# Minibinder substitutions against prefoldin subunit 1

The target was prefoldin subunit 1 from Delphacidae.

Target sequence: MTAKPVDLELKKAFTELQQKWLETSQKLKLSDMQIETYKRSRQHADLTTRELKGLSPDTNTYESIGRMFVLTEIPVVCKNLSEKISTCEEKIKTLQSNKELLERSLKDSENNLRELVQQKKEASQDT

Starting binder sequence: MSKEIFDIFEELFALFLLVRKKIAKLKKSKGDGEEKEESIEALEKIQNALFKAMQALLAEEEKEEKKKKKK

Structure prediction before any mutation:
Amino acid sequence: MTAKPVDLELKKAFTELQQKWLETSQKLKLSDMQIETYKRSRQHADLTTRELKGLSPDTNTYESIGRMFVLTEIPVVCKNLSEKISTCEEKIKTLQSNKELLERSLKDSENNLRELVQQKKEASQDT
Amino acid sequence: MSKEIFDIFEELFALFLLVRKKIAKLKKSKGDGEEKEESIEALEKIQNALFKAMQALLAEEEKEEKKKKKK
């Protein structure tokens, strides 16, 4: 073994950081896209609920189920929208929590490499 | 690892960390969604370039070590 222990750990830490960066970058982008999709769905459901509450209770409405439209009573539609909003909020919360874990793991890898760079810098100054 | 290679690696890593701080700031700020997204995308491309530069430095140093080991 011809390399110093600090050099070996630095190269290992960089390889680990690079691998973690590649994995995390893709997962974070997907999570951001999913969060935005759920936020738009929640906003749409919220706006639809507000519009329906301004209508007479006897107004007929159609609910989309796949490619079909079904006549549905306003109170039932509002209940379905409320459940959709709750599901979106739960999904967003889970995705945000997972993002925080990924970001923390990446930051730990960055700190590990930062410490090794500092160690090597100090070792060079002592020589 | 040679002092010259390490000095450059250290500077590239410092720039990488700076770029990451800028991206984090942009992601937390309020602003135009499309202009903000374009700025973040550009900074992420810079991050990738910095990783590739650091990887190239370490790969070249590893090549030199293999040559010495075979001799």
């Amino acid at each position: 073994m011809t390399a110093k222990p600090v050099d070996l750990e630095l190269k290992k830490a960089f390889t680990e950081l690079q691998q973690k960066w590649l994995e995390t970058s893709q997962k974070l982008k997907l999570s951001d896209m999913q969060i935005e999709t759920y936020k738009r769905s929640r906003q749409h459901a919220d706006l639809t609920t507000r519009e329906l509450k301004g209508l007479s209770p006897d107004t007929n409405t159609y609910e989309s189920i796949g490619r079909m439209f079904v006549l549905t009573e306003i109170p039932v539609v509002c209940k379905n929208l409320s459940e959709k909003i709750s599901t979106c909020e739960e999904k967003i919360k889970t995705l945000q929590s997972n993002k925080e874990l990924l970001e923390r793991s990446l930051k730990d890898s960055e700190n590990n490499l930062r410490e090794l760079v500092q160690q090597k810098k100090e070792a060079s100054q002592d020589t | 690892m040679s002092k010259e290679i390490f000095d450059i690696f250290e500077e590239l890593f410092a720039l990488f960390l700076l770029v990451r701080k800028k991206i984090a700031k942009l992601k937390k700020s309020k602003g135009d969604g499309e202009e903000k997204e374009e700025s973040i995308e550009a900074l992420e491309k810079i991050q990738n370039a910095l990783f590739k530069a650091m990887q190239a430095l370490l790969a070249e140093e590893e090549k030199e070590e293999k040559k010495k080991k075979k001799k």

All structures and binding effects here came from computation, not experiment.

## N48I, F51W

N48I with F51W was predicted to be harmless, but no improvement, so the starting design remained the incumbent. On the binder's second helix, Ile48 packed against target Trp21, which Asn48 had only grazed. Trp51 covered the same target residues as Phe51: Phe14, Leu17, Gln18 and Trp21. This patch apparently had room for a larger ring.

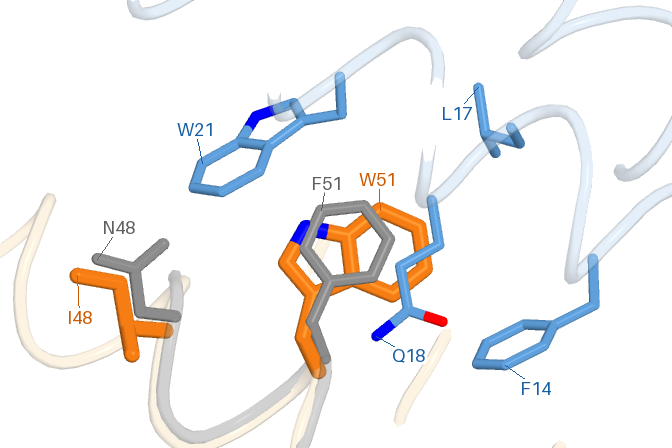
F51W and N48I beside target Phe14, Leu17, Gln18 and Trp21, with old side chains gray, new ones orange and target residues blue. Each close-up shows one of several predicted models, with close polar atoms joined by dashes; the text goes by what most predictions agree on, which may be fewer bonds.

## E10Y, Q47N, N48F, F51V

Combining E10Y, Q47N, N48F and F51V left predicted affinity about level, and the incumbent stayed. In the first helix, Tyr10 kept Glu10's packing but lost its salt bridge to target Lys121. The smaller Val51 no longer reached target Phe14 or Leu17. Asn47 still touched target Trp21, and Phe48 added packing there, perhaps offsetting the losses.

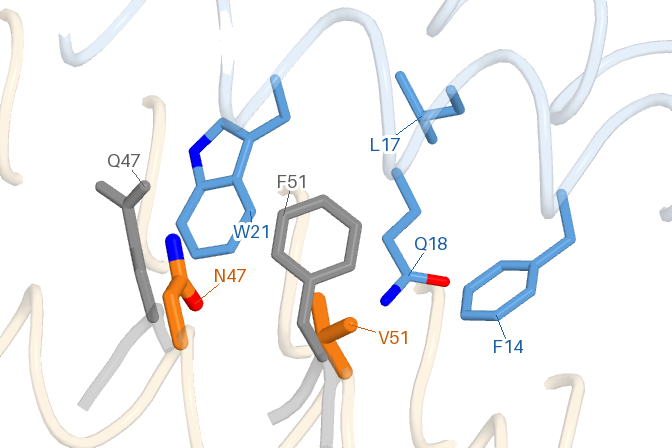
F51V and Q47N with target Phe14, Leu17, Gln18 and Trp21.

## F6Y, E10D, K27P, E65R

The F6Y, E10D, K27P and E65R mutant was less likely to bind, by the model, and was dropped. Tyr6 gave up target Val117 while reaching Val6, Leu10 and Ser124, and binder Met1 lost its hold on target Asp7 and Lys120. Asp10 kept its salt bridge, but Arg65 could not replace Glu65's pairing with target Lys11. Pro27 may also have strained the first helix.

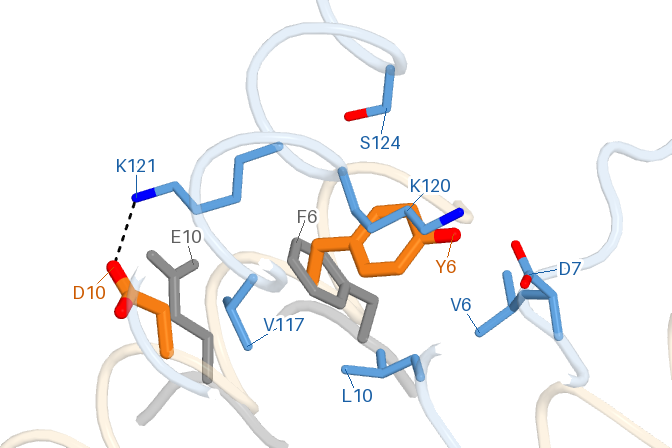
F6Y and E10D near target Leu10, Val117, Lys120 and Lys121.

## F9W, F13M, Q55S, E61D

With F9W, F13M, Q55S and E61D, predicted affinity was far lower, and the model found no reliable placement. In the incumbent, Phe9 lay against target Leu10 and Phe14, and Phe13 against target Leu113 and Arg114. Reshaping both may have spoiled the fit, while the shorter Ser55 and Asp61 may have fallen short of target Gln18 and Lys11.

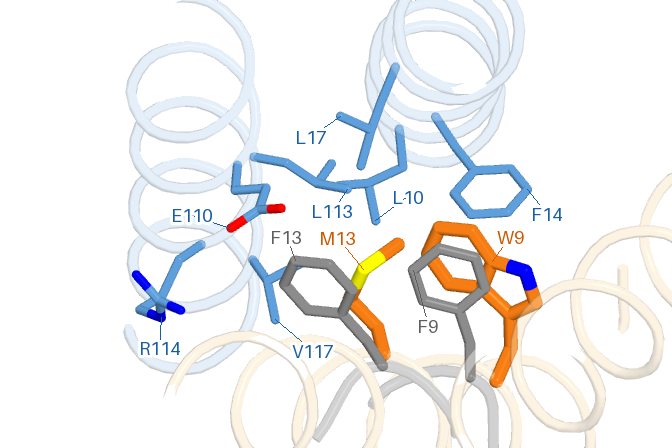
F9W and F13M among target Leu10, Phe14, Leu113 and Arg114.

## E10D, L17F, E44N, L58R

Together, E10D, L17F, E44N and L58R were predicted to be very harmful, leaving the binding geometry uncertain. Arg58 put a charge where leucine had covered target Phe14, and Asn44 removed the charge that had paired with target Lys29. Phe17 added bulk where leucine had met target Glu110. No single cause could be separated out.

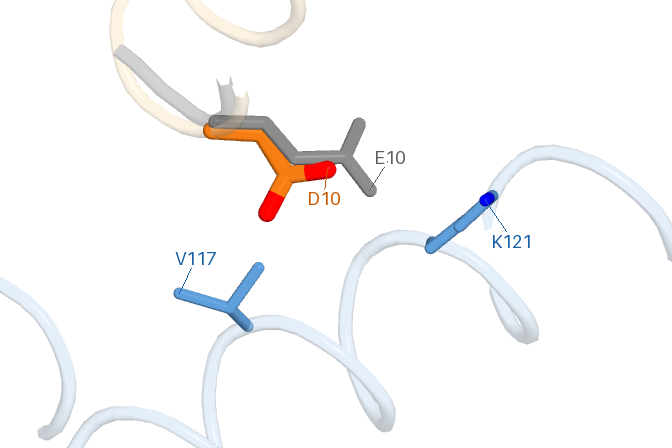
E10D, overlaid on the incumbent's pose, with target Val117 and Lys121.

## F6L, Q47W, M54I, E65Q

F6L, Q47W, M54I and E65Q made binding much less likely, by the model, and gave no dependable complex. Phe6 had spanned target Val117, Lys120 and Lys121, a surface leucine might cover less fully. Trp47 may have crowded target Trp21, and branched Ile54 may have fitted target Phe14 less well than flexible methionine. Gln65 lacked the charge to pair with target Lys11.

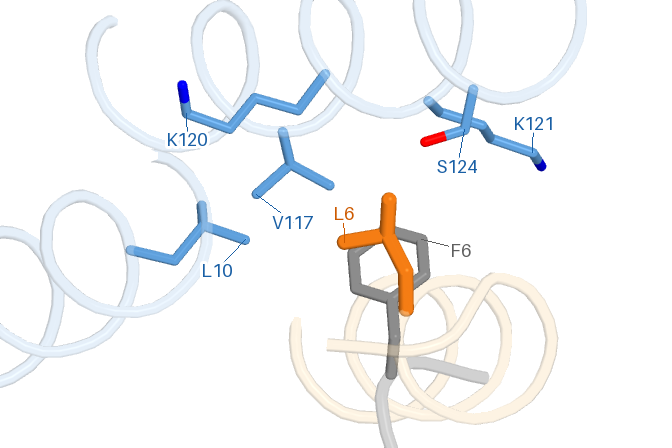
F6L beside target Val117, Lys120 and Lys121.

## M1Q, K27R, E44Q, L58V

For M1Q, K27R, E44Q and L58V, predicted affinity fell sharply, and the binder shifted position. Gln1 lost Met1's packing on target Lys120 and its backbone hydrogen bond to target Asp7. Val58 touched target Lys11 instead of Phe14, and Gln44 lost the salt bridge to target Lys29. A new bridge from Arg27 to target Asp32 evidently did not compensate.

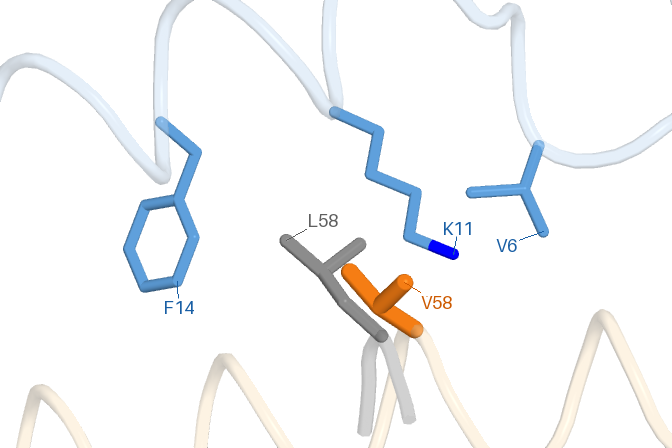
L58V with target Val6, Lys11 and Phe14.

## F6I, F9N, E10D, E44D

The mutant carrying F6I, F9N, E10D and E44D was predicted to bind far more weakly and could not be placed with confidence. It removed two aromatic rings from the first helix and put polar asparagine opposite target Leu10 and Phe14. That loss of nonpolar cover was a plausible cause, although the shorter Asp44 might also have missed target Lys29.

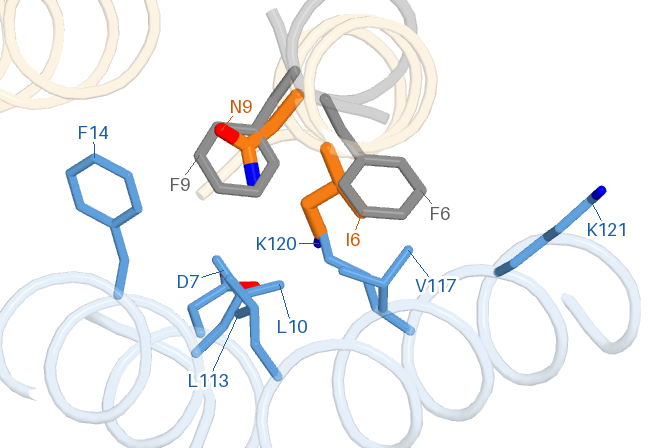
F6I and F9N, overlaid on the incumbent's pose, near target Leu10, Phe14, Val117 and Lys120.

## F13W, F16L, F51L, E61K

As a set, F13W, F16L, F51L and E61K were predicted to be severely harmful, with no trustworthy pose. Lys61 turned a salt bridge with target Lys11 into a possible repulsion. Trp13 may have been too bulky against target Leu113 and Arg114, while Leu16 and Leu51 offered less surface to target Glu110 and the Trp21 patch, respectively.

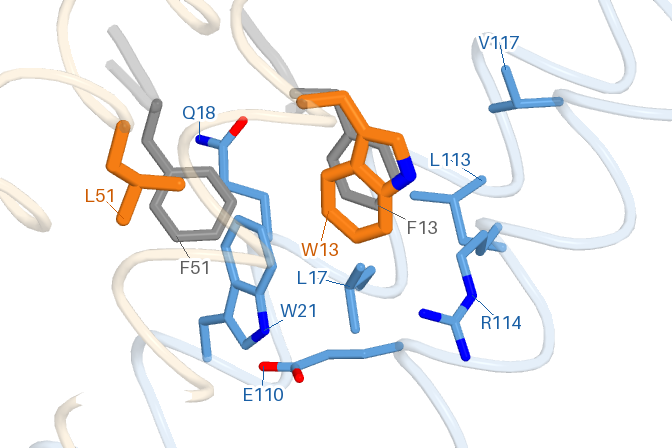
F13W and F51L with target Leu17, Trp21, Leu113 and Arg114.

## E10N, F13H, K27E, F51V

Predicted affinity was much lower after E10N, F13H, K27E and F51V, and the interface was unresolved. Asn10 gave up the charge facing target Lys121, His13 brought a polar ring to target Leu113, and Glu27 placed an acid near target Asp32. Val51 had been tolerated earlier, but alongside Phe48, which was absent here.

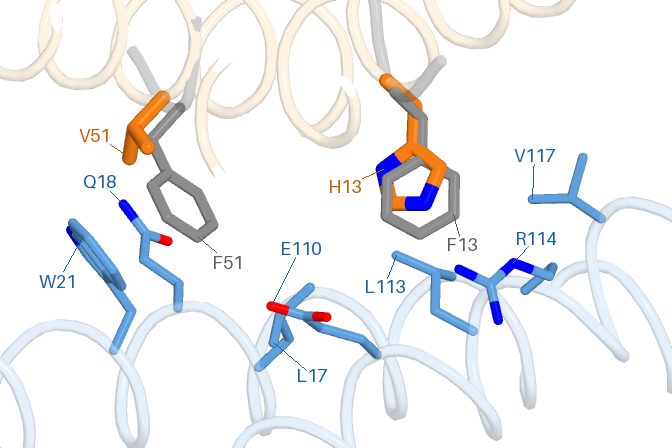
F51V and F13H, overlaid on the incumbent's pose, with target Leu17, Trp21, Leu113 and Arg114.

## F51Y, E61W

The F51Y and E61W mutant was far less likely to bind, by the model, which settled on no clear pose. Tyr51 added a hydroxyl to a largely nonpolar patch around target Phe14 and Trp21, while Trp61 replaced the acid paired with target Lys11 with a bulky ring. Either could have been responsible.

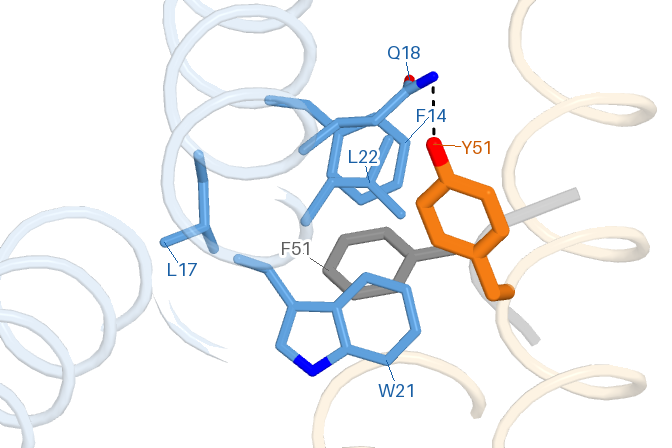
F51Y among target Phe14, Leu17, Gln18 and Trp21.

## F9Y, Q55F

Pairing F9Y with Q55F was predicted to be strongly harmful and yielded no convincing complex. Both positions had touched target Phe14. Tyrosine's hydroxyl may have been awkward to bury there, and Phe55 could not make glutamine's hydrogen bond to target Gln18.

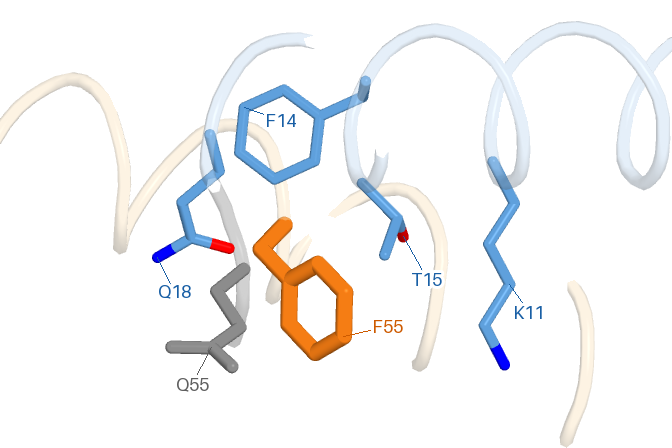
Q55F beside target Lys11, Phe14, Thr15 and Gln18.

## N48I, Q55E

N48I with Q55E was predicted to be helpful, and this mutant became the incumbent. Ile48 again packed against target Trp21. Glu55, similar in shape to glutamine, preserved both the packing on target Phe14 and the hydrogen bond to target Gln18. Since N48I had brought no net gain alongside F51W, the benefit could not be assigned to it alone.

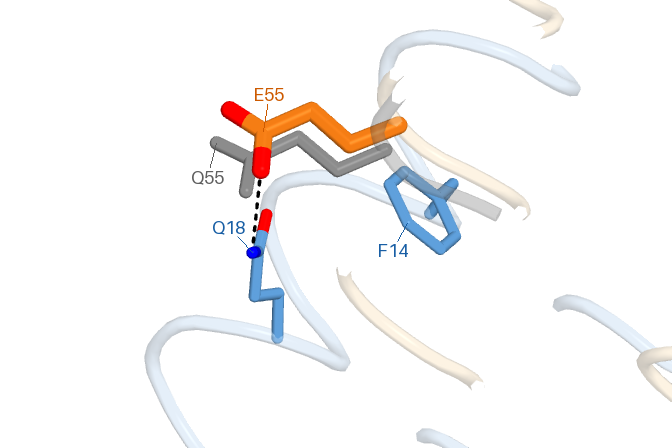
Q55E with target Phe14 and Gln18.

## E10D, R20S, E37Q, E61A

Adding E10D, R20S, E37Q and E61A raised predicted affinity again, and the new incumbent carried all four alongside N48I and Q55E. Asp10 kept its packing on target Val117 and its salt bridge to target Lys121, suggesting it had not by itself caused the earlier setbacks. Ser20 traded arginine's salt bridge with target Glu110 for a hydrogen bond. Neither Gln37 nor Ala61 made a lasting contact, but Glu61 had by then only brushed target Lys11.

Elsewhere, binder Phe13 reached target Leu17, binder Leu17 reached target Arg114, and binder Lys27 paired with target Glu103. The smaller side chain at position 20 may have let the first helix settle closer, though no mutant tested this alone.

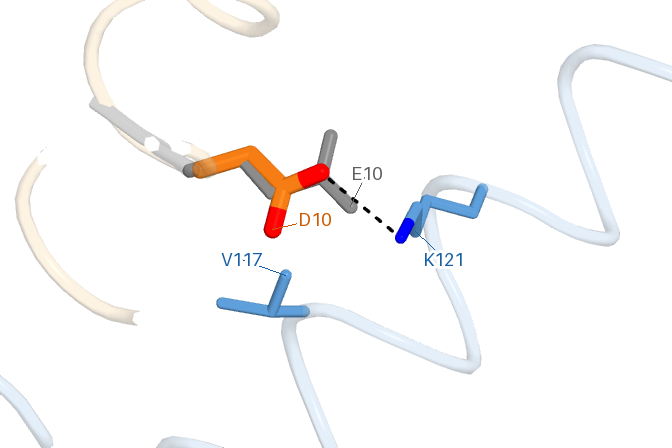
E10D with target Val117 and Lys121.

## F13L, K27R

F13L and K27R were predicted to be harmless overall but offered no gain, so neither was kept. Leu13 still packed on target Leu113 and exchanged target Leu17 and Arg114 for Val117, so a ring did not appear essential here. Arg27 switched salt-bridge partners from target Glu103 to Asp32.

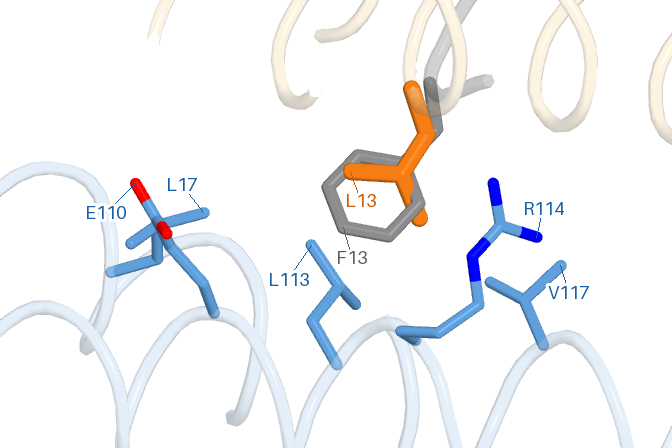
F13L among target Leu17, Leu113, Arg114 and Val117.

## Q47E, F51S

With Q47E and F51S, binding became much less likely, by the model, and the incumbent stood. Ser51 formed a hydrogen bond to target Gln18 and still touched Trp21, but left target Phe14 and Leu17 uncovered. Glu47 lost glutamine's hydrogen bond to target Trp21, and several contacts at the binder's N-terminus and first helix disappeared. The new polar contact seemed a poor exchange for nonpolar packing.

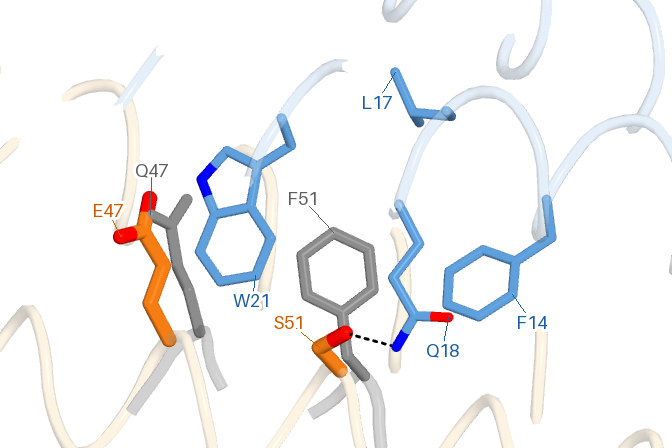
F51S and Q47E with target Phe14, Leu17, Gln18 and Trp21.

## S20I, F51I, E62D, E65F

S20I, F51I, E62D and E65F lowered predicted affinity steeply, leaving no reliable pose, and were discarded. Ile20 could not make serine's hydrogen bond to target Glu110, and Ile51 lacked the broad ring that had spanned target Phe14 through Trp21. Asp62 shortened the acid that now paired with target Lys11. Position 65 had no stable contact to lose.

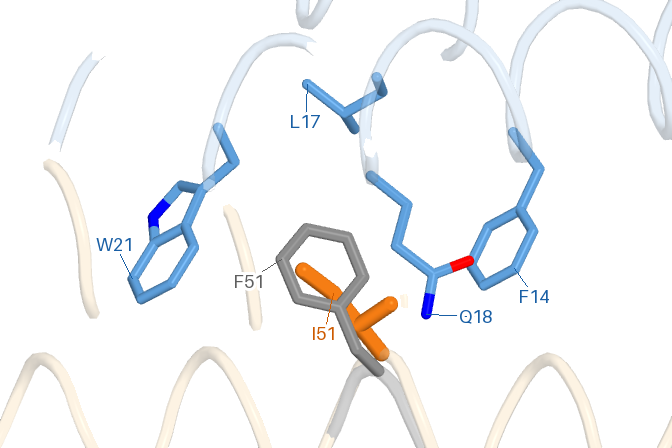
F51I, overlaid on the incumbent's pose, with target Phe14, Leu17, Gln18 and Trp21.

## Final design

The best design carried E10D, R20S, E37Q, N48I, Q55E and E61A. It had higher predicted affinity than the start and a confidently modelled interface.

Final binder sequence: MSKEIFDIFDELFALFLLVSKKIAKLKKSKGDGEEKQESIEALEKIQIALFKAMEALLAEAEKEEKKKKKK

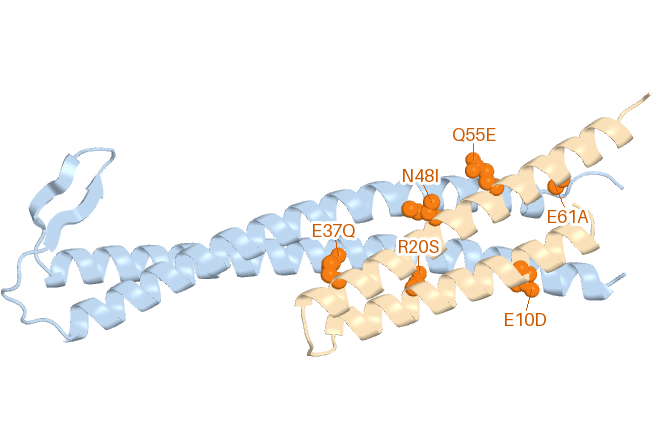
The final complex, with the target pale blue, the binder pale orange and side chains that differ from the start as orange spheres.

## What the target wanted

The predictions favored nonpolar cover of the target's Phe14, Leu17 and Trp21, supplied by binder Phe9, Phe13, Phe16, Ile48, Phe51, Met54 and Leu58. Position 51 did best as phenylalanine; tryptophan was tolerated alongside Ile48, and valine alongside Phe48. Position 13 also accepted leucine. Binder Phe6 and Met1 covered the region around target Val117 and Lys120.

Around this core, the model favored Gln47 at target Trp21, glutamate or glutamine at 55, and small, polar Ser20 near target Glu110. The best design also placed acids at binder positions 10 and 62, facing target Lys121 and Lys11, and a base at 27, facing target Glu103.

The predictions argued against hydroxyl-bearing or polar residues at 9 and 51, shortening or charging Leu58, positive charges facing target Lys11, and proline within a helix. Every mutant combined substitutions, so these preferences were inferences rather than isolated effects.